Scientist: The target is the Mss4-like protein from Delphacidae: MEKEQTLNIDELKEENGKNKRKLVCSFCPSVILIAGDGLYTEIEFALPTMTKQKGSDEVVEDQLSRYWRVANMYDFHNVGFSNTVDRNGQKKYLTCAECDMGPIGFFDTETKLSYVALARVKHEQ

The starting nanobody, numbered sequentially along its chain, is: QVQLVESGGGLVQAGGSLRLSCAASGSIFIGLKMGWYRQAPGKQRDFLAVIRNHGSTRYADSVKGRFTISRDNAKNTAYLQMNSLKVEDTAVYYCAAKDMLNVDDEYWGQGTQVTVSS

A model of the two together, with the target as the first chain:
């Protein structure tokens, strides 16, 4: 899992802001999103530290700002929406549906937009 | 609430083939990860195959090369094509689904009997 500040965003996004590379789970080979379906977005949102999501009670958060925005949640290849919500009850967490590791991002229930943290996935050709 | 209905089970001779179907309702089908399991009498339920919304698949080693999972999103249906059947494949076969919107929930069909005679 890469720290956010070590990412070279120009190598990861196209000029139009779309993800140049497919997104892959950091803990298993599962594809999260193919190239071109996410839009680079800077938004401040803290995510709980990554752990196995089933039975998780983690309360420590990582402050993150670099996300792939996904407008159509059915573009995800292997993502689940957790019943666990953020402190405010306004967001759902996203997880890898294969290995249950996460959260890898969040879903905004009001706008219906999903956001995958750059730091929580691998970017592969 | 997702509902799953299996069909296509029956009696078949060893070496034969069957295609099982699983019709899904109660949710948007593209949001479902579809799977097949089986349970022989006195044994635990075994994983066979899974197909994800965009068509990628995974198989148990015991059925790789003989069984093929597929889906038809227009018909809200998943399939299990079973070839080169063996007596050991005799079991009740279950369709399962996970809805991406509720990852903690798993839905099951009623099961369909497959009997392979020698």

Colleague: All structures and outcomes here come from computational predictions of the binding interface, not from measurements.

Scientist: The first step changes the binder's Lys33 to Arg in CDR1 and Leu101 to Met in CDR3. What happens?

Colleague: The pair is expected to enhance affinity and becomes the baseline. Arg33 trades a hydrogen bond to the target's Ala97 backbone for a salt bridge with its Glu98. Met101, hydrophobic like leucine, still rests against target Met73 and Phe81, while binder Asp104 loses a hydrogen bond. The salt bridge may help, but the two effects cannot be separated.

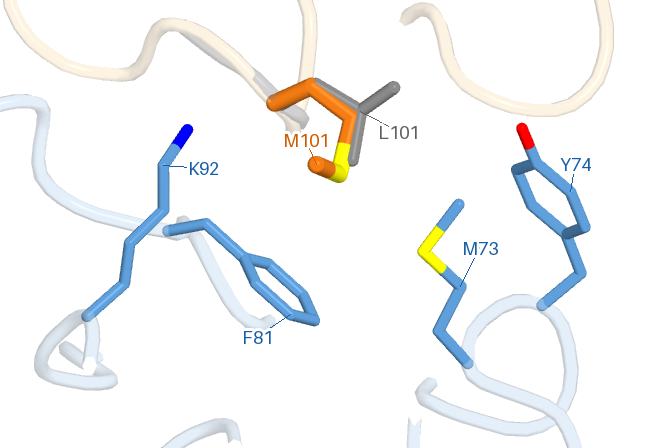
Leu101 to Met near target Met73, Tyr74 and Phe81, with the old side chain gray, the new one orange and target residues blue. Each close-up shows one of several predicted models, with close polar atoms joined by dashes; a bond that most other predictions lack is treated as absent in the text.

Scientist: Next, the binder takes Gly31 to Tyr, Arg33 to Met, Asn53 to Ile in CDR2, and Lys98 to Arg in CDR3.

Colleague: This is computed to be favorable, and all four carry forward. Tyr31 covers the target's helical Met73 and Tyr74, where glycine offered almost nothing. Ile53 also meets Tyr74, through side chain and backbone, while binder His54 takes over asparagine's hydrogen bond to the target's Phe76 backbone. Arg98 bonds to the target's Ala97 backbone and forms a salt bridge with its Asp100, which lysine only grazed.

Met33 gives up the salt bridge to lie against Ala97, and binder Ile28 and Met100 leave Tyr74. The gains apparently outweigh the losses.

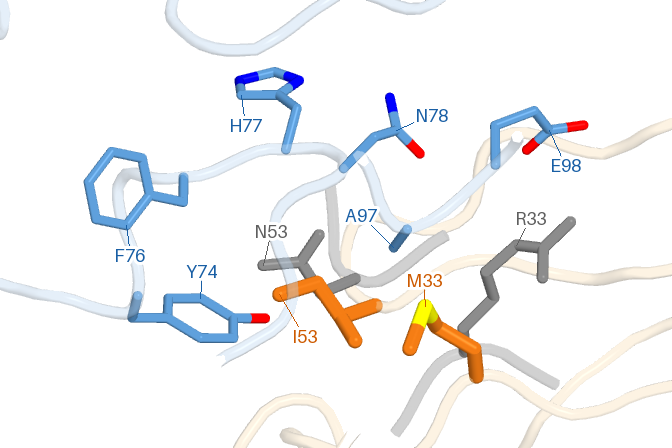
Asn53 to Ile and Arg33 to Met, with target Tyr74, Phe76, Ala97 and Glu98.

Scientist: What about Ile53 to Val with Asp104 to Thr?

Colleague: That is predicted to bind far more weakly, with no reliable pose, so the baseline stays. Valine offers less surface to the target's Tyr74, and threonine lacks the carboxylate of Asp104, which bonds to target Ser82 and the Asn83 backbone. Either could matter.

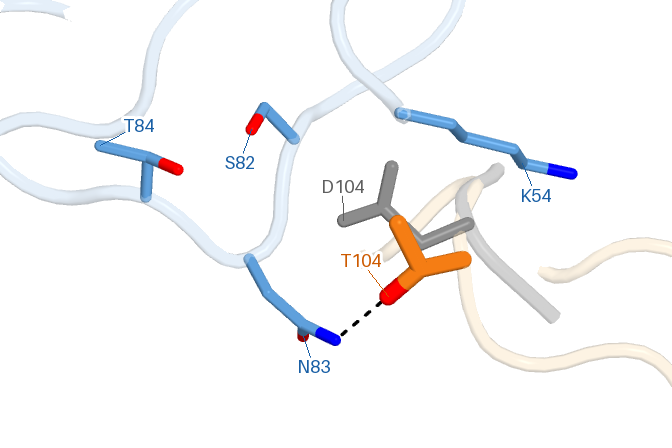
Asp104 to Thr beside target Ser82, Asn83 and Thr84.

Scientist: And Tyr31 to Arg with Asp104 to Ile?

Colleague: These are expected to reduce affinity sharply. Arg31 reaches the target's Tyr74 but not Met73, and the nonpolar Ile104 side chain cannot replace aspartate's hydrogen bonds. Binder Ile53 also loses its backbone bond to Tyr74. A few new packing contacts elsewhere do not seem to compensate.

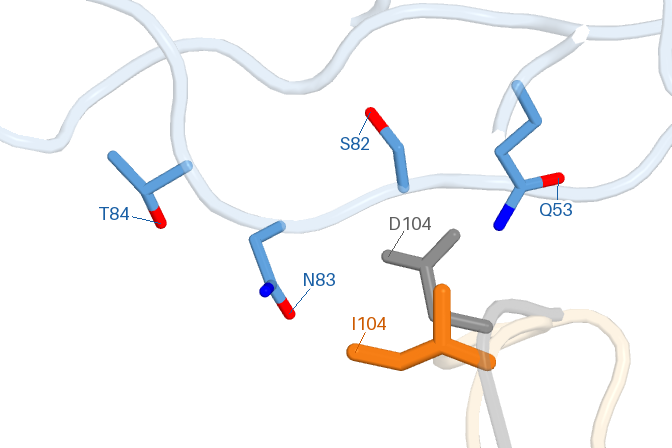
Asp104 to Ile near target Gln53, Ser82 and Asn83.

Scientist: How do Arg58 to Lys in CDR2 and Val103 to Ile in CDR3 fare?

Colleague: The variant is predicted to bind more tightly and becomes the baseline. Lys58 preserves the salt bridge with the target's Glu98. Ile103 keeps valine's contacts with the target strand at Gly80 and Phe81, including a backbone hydrogen bond, and also reaches Ser82. Its extra carbon plausibly improves the fit, though neither substitution appears alone.

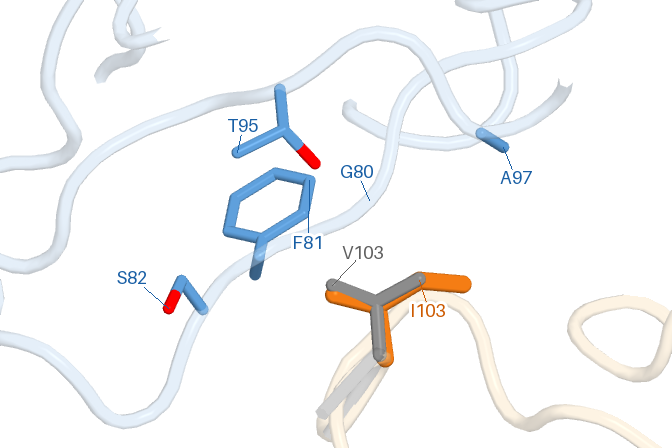
Val103 to Ile with target Gly80, Phe81 and Ser82.

Scientist: Then come Tyr31 to Leu, Ile53 to Ala, Lys58 to Val and Ile103 to Met.

Colleague: The set is computed to be strongly unfavorable, and no pose is trustworthy. It shrinks two side chains around the target's Tyr74, removes a charge paired with its Glu98, and puts a more flexible residue against its strand. The blame cannot be apportioned.

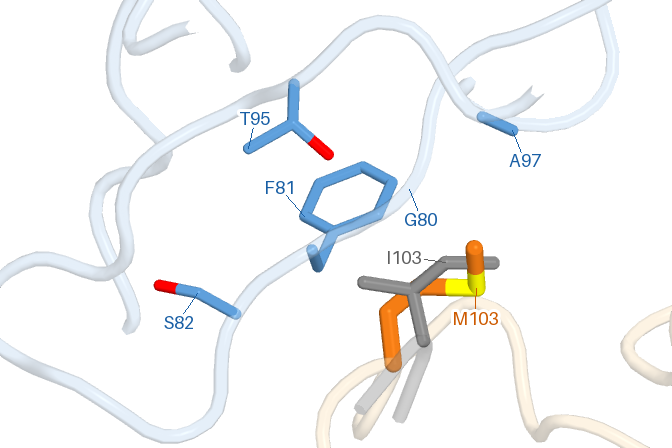
Ile103 to Met near target Gly80, Phe81 and Ser82.

Scientist: What do Arg98 to Pro and Asn102 to Ile do in CDR3?

Colleague: They are expected to reduce affinity greatly, leaving the binder's placement uncertain. Proline cannot reproduce arginine's bonds to target Ala97 and Asp100, and it constrains the backbone. Asn102 has only marginal contacts, so losing arginine seems the likelier cause.

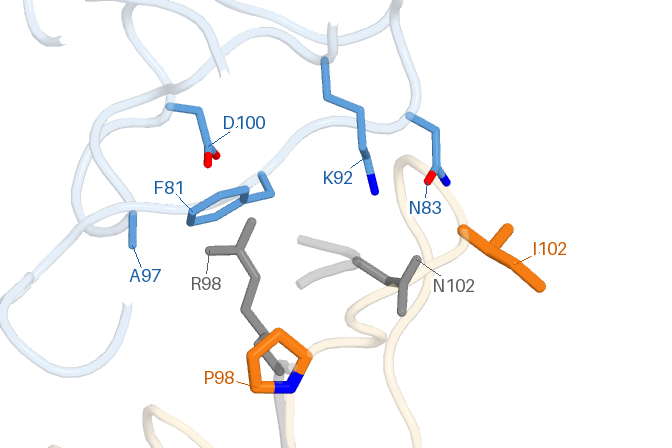
Asn102 to Ile and Arg98 to Pro, laid onto the earlier design's pose, with target Phe81, Asn83, Ala97 and Asp100.

Scientist: Suppose Arg98 to Gln comes with Tyr31 to Asp.

Colleague: That variant is predicted to bind much more weakly, again without a dependable pose. Glutamine can donate hydrogen bonds but has no charge to pair with the target's Asp100. Aspartate brings a charge where tyrosine's ring covered target Met73 and Tyr74, probably a poor match for that surface.

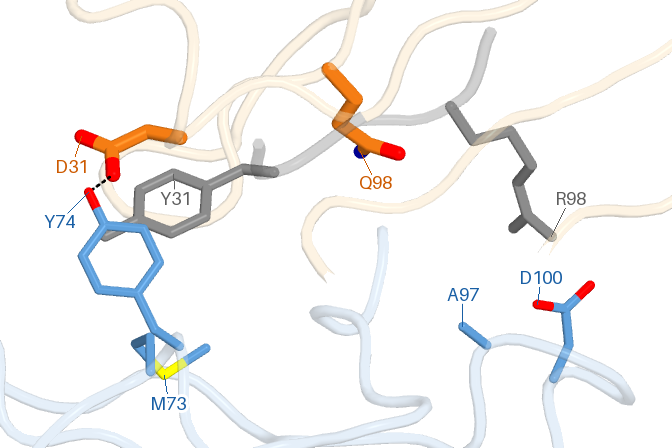
Tyr31 to Asp and Arg98 to Gln, with target Met73, Tyr74, Ala97 and Asp100.

Scientist: Now Arg52 to Tyr in CDR2, along with Ile53 to Val, Arg98 to Glu and Asn102 to Tyr?

Colleague: Together they are computed to be highly unfavorable, and the complex cannot be modelled with confidence. In the baseline, Arg52 bonds to the target's Asn78 and Glu98. Removing both arginines takes away two salt bridges, and the binder's new glutamate might repel target Asp100.

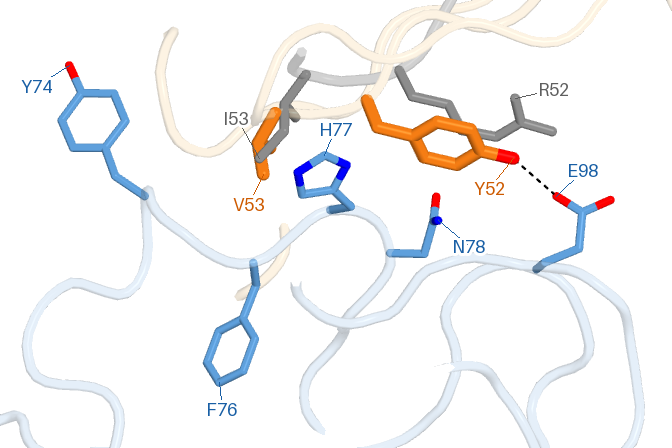
Arg52 to Tyr and Ile53 to Val, with target Tyr74, Asn78 and Glu98.

Scientist: How about Ile53 to Thr with Met100 to Leu in CDR3?

Colleague: Affinity is expected to be greatly reduced. The smaller, polar Thr53 leaves the target's Tyr74 and only brushes His77. Leu100 keeps the backbone bond to target Phe81 but lies against Gly80, losing methionine's packing with Phe76 and Phe81. New hydrogen bonds from binder Tyr31 and Asp105 apparently cannot offset the lost contact with these rings.

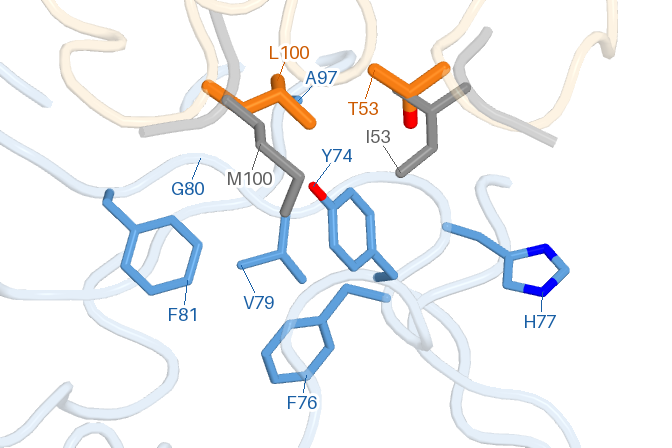
Met100 to Leu and Ile53 to Thr, with target Tyr74, Phe76, Gly80 and Phe81.

Scientist: Take Ile30 to Asp in CDR1, plus Ile53 to Leu, Arg98 to Lys and Ile103 to Arg.

Colleague: Far weaker binding is predicted, with no credible pose. Charges replace hydrophobic side chains facing the target's Tyr74 and its strand, and position 53 changes shape. Lysine keeps the charge at binder position 98, but in the starting design it scarcely reached target Asp100.

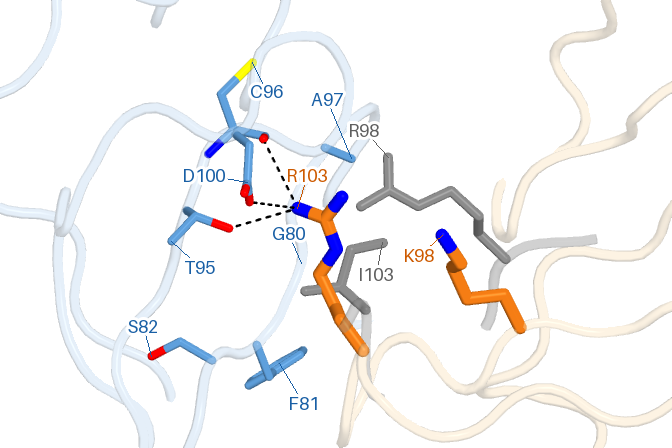
Ile103 to Arg and Arg98 to Lys, with target Gly80, Phe81, Ala97 and Asp100.

Scientist: What follows from Tyr31 to Thr, Arg52 to Gln, Asn102 to Asp and Ile103 to Phe?

Colleague: This step is computed to be unfavorable. Thr31 misses the target's Met73, and binder Ile53 and His54 stop packing against Tyr74. Gln52 still touches target Asn78 but loses both the hydrogen bond and the salt bridge. Phe103 keeps its backbone bond, yet trades packing with Phe81 and Ser82 for Ala97. Position 102 stays peripheral.

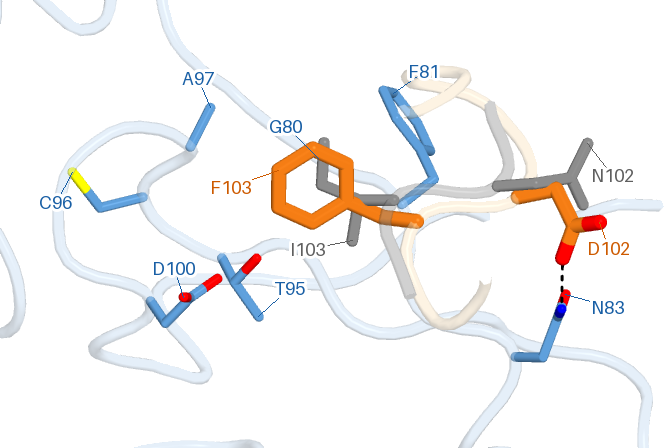
Ile103 to Phe and Asn102 to Asp, with target Gly80, Phe81, Asn83 and Ala97.

Scientist: And Ile30 to Phe with Tyr31 to Met?

Colleague: The pair is expected to reduce affinity substantially. Both still touch the target's Tyr74, but Met31 misses Met73, and binder Ile53 and His54 again lose contacts with Tyr74. Shape seems to matter here as well as hydrophobicity.

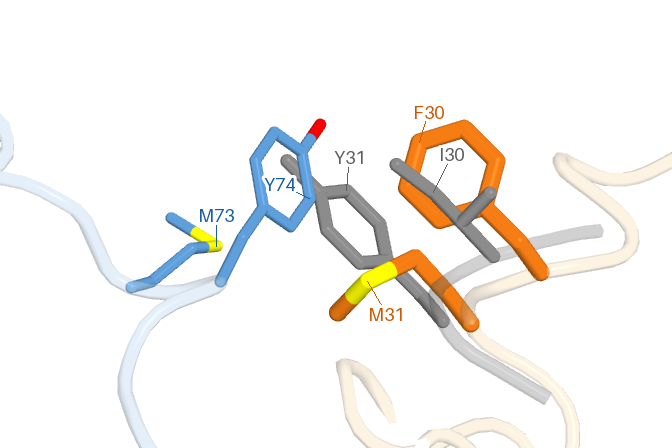
Tyr31 to Met and Ile30 to Phe beside target Met73 and Tyr74.

Scientist: What of Arg52 to Val and His54 to Tyr, both in CDR2?

Colleague: The result is predicted to bind far more weakly, and its pose is unresolved. Valine cannot make arginine's polar contacts. His54 bonds to the target backbone at Tyr74 and Phe76, an arrangement the larger tyrosine may be unable to copy.

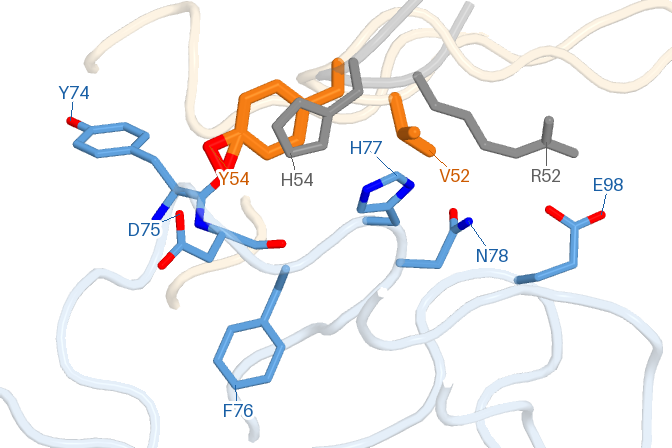
His54 to Tyr and Arg52 to Val, with target Tyr74, Phe76, Asn78 and Glu98.

Scientist: And Tyr31 to Leu with His54 to Lys?

Colleague: That is computed to be unfavorable. Leu31 touches the target's Tyr74 but not Met73. Lys54 keeps the bond to the Tyr74 backbone, loses the one to Phe76, and shifts its packing from Tyr74 to Asp75. Binder Ile103 also slips off Ser82.

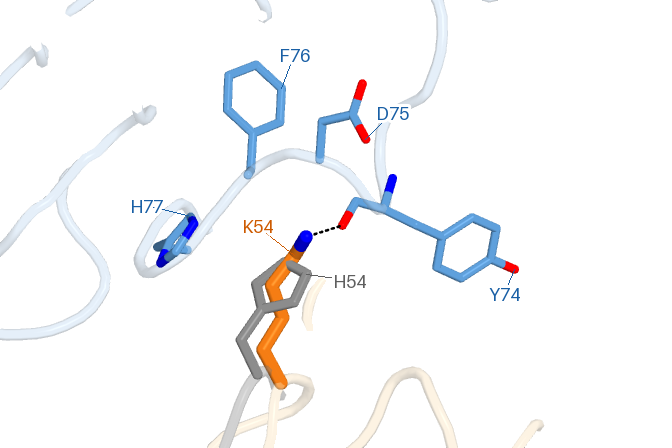
His54 to Lys with target Tyr74, Asp75, Phe76 and His77.

Scientist: Which design comes out best overall?

Colleague: The baseline from the fifth step, predicted to bind far more tightly than the start, with a moderately confident interface: QVQLVESGGGLVQAGGSLRLSCAASGSIFIYLMMGWYRQAPGKQRDFLAVIRIHGSTKYADSVKGRFTISRDNAKNTAYLQMNSLKVEDTAVYYCAARDMMNIDDEYWGQGTQVTVSS

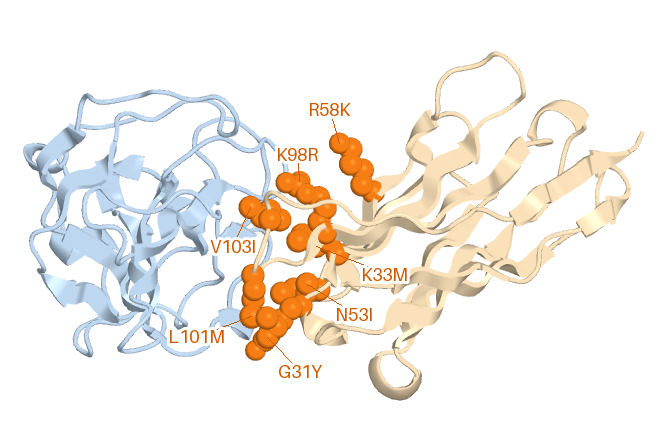
The whole final complex, with the target pale blue, the binder pale orange and side chains that differ from the start as orange spheres.

Scientist: So what does this target want from a binder?

Colleague: The predictions favor hydrophobic cover for its Met73 and Tyr74 from binder Ile30, Tyr31, Ile53 and Met101, with His54 bonding to the nearby backbone. Along its strand around Phe81, they favor Met100 and Ile103 for packing and backbone pairing, with Asp104 bonding to target Ser82 and Asn83. Its acidic loop suits positive charges: binder Arg52 and Lys58 for target Glu98, and binder Arg98 for target Asp100, with Met33 against Ala97.

They disfavor shrinking or charging the side chains around Tyr74, removing those salt bridges, and replacing His54 or Asp104. Since every step combines substitutions, each single preference remains an inference.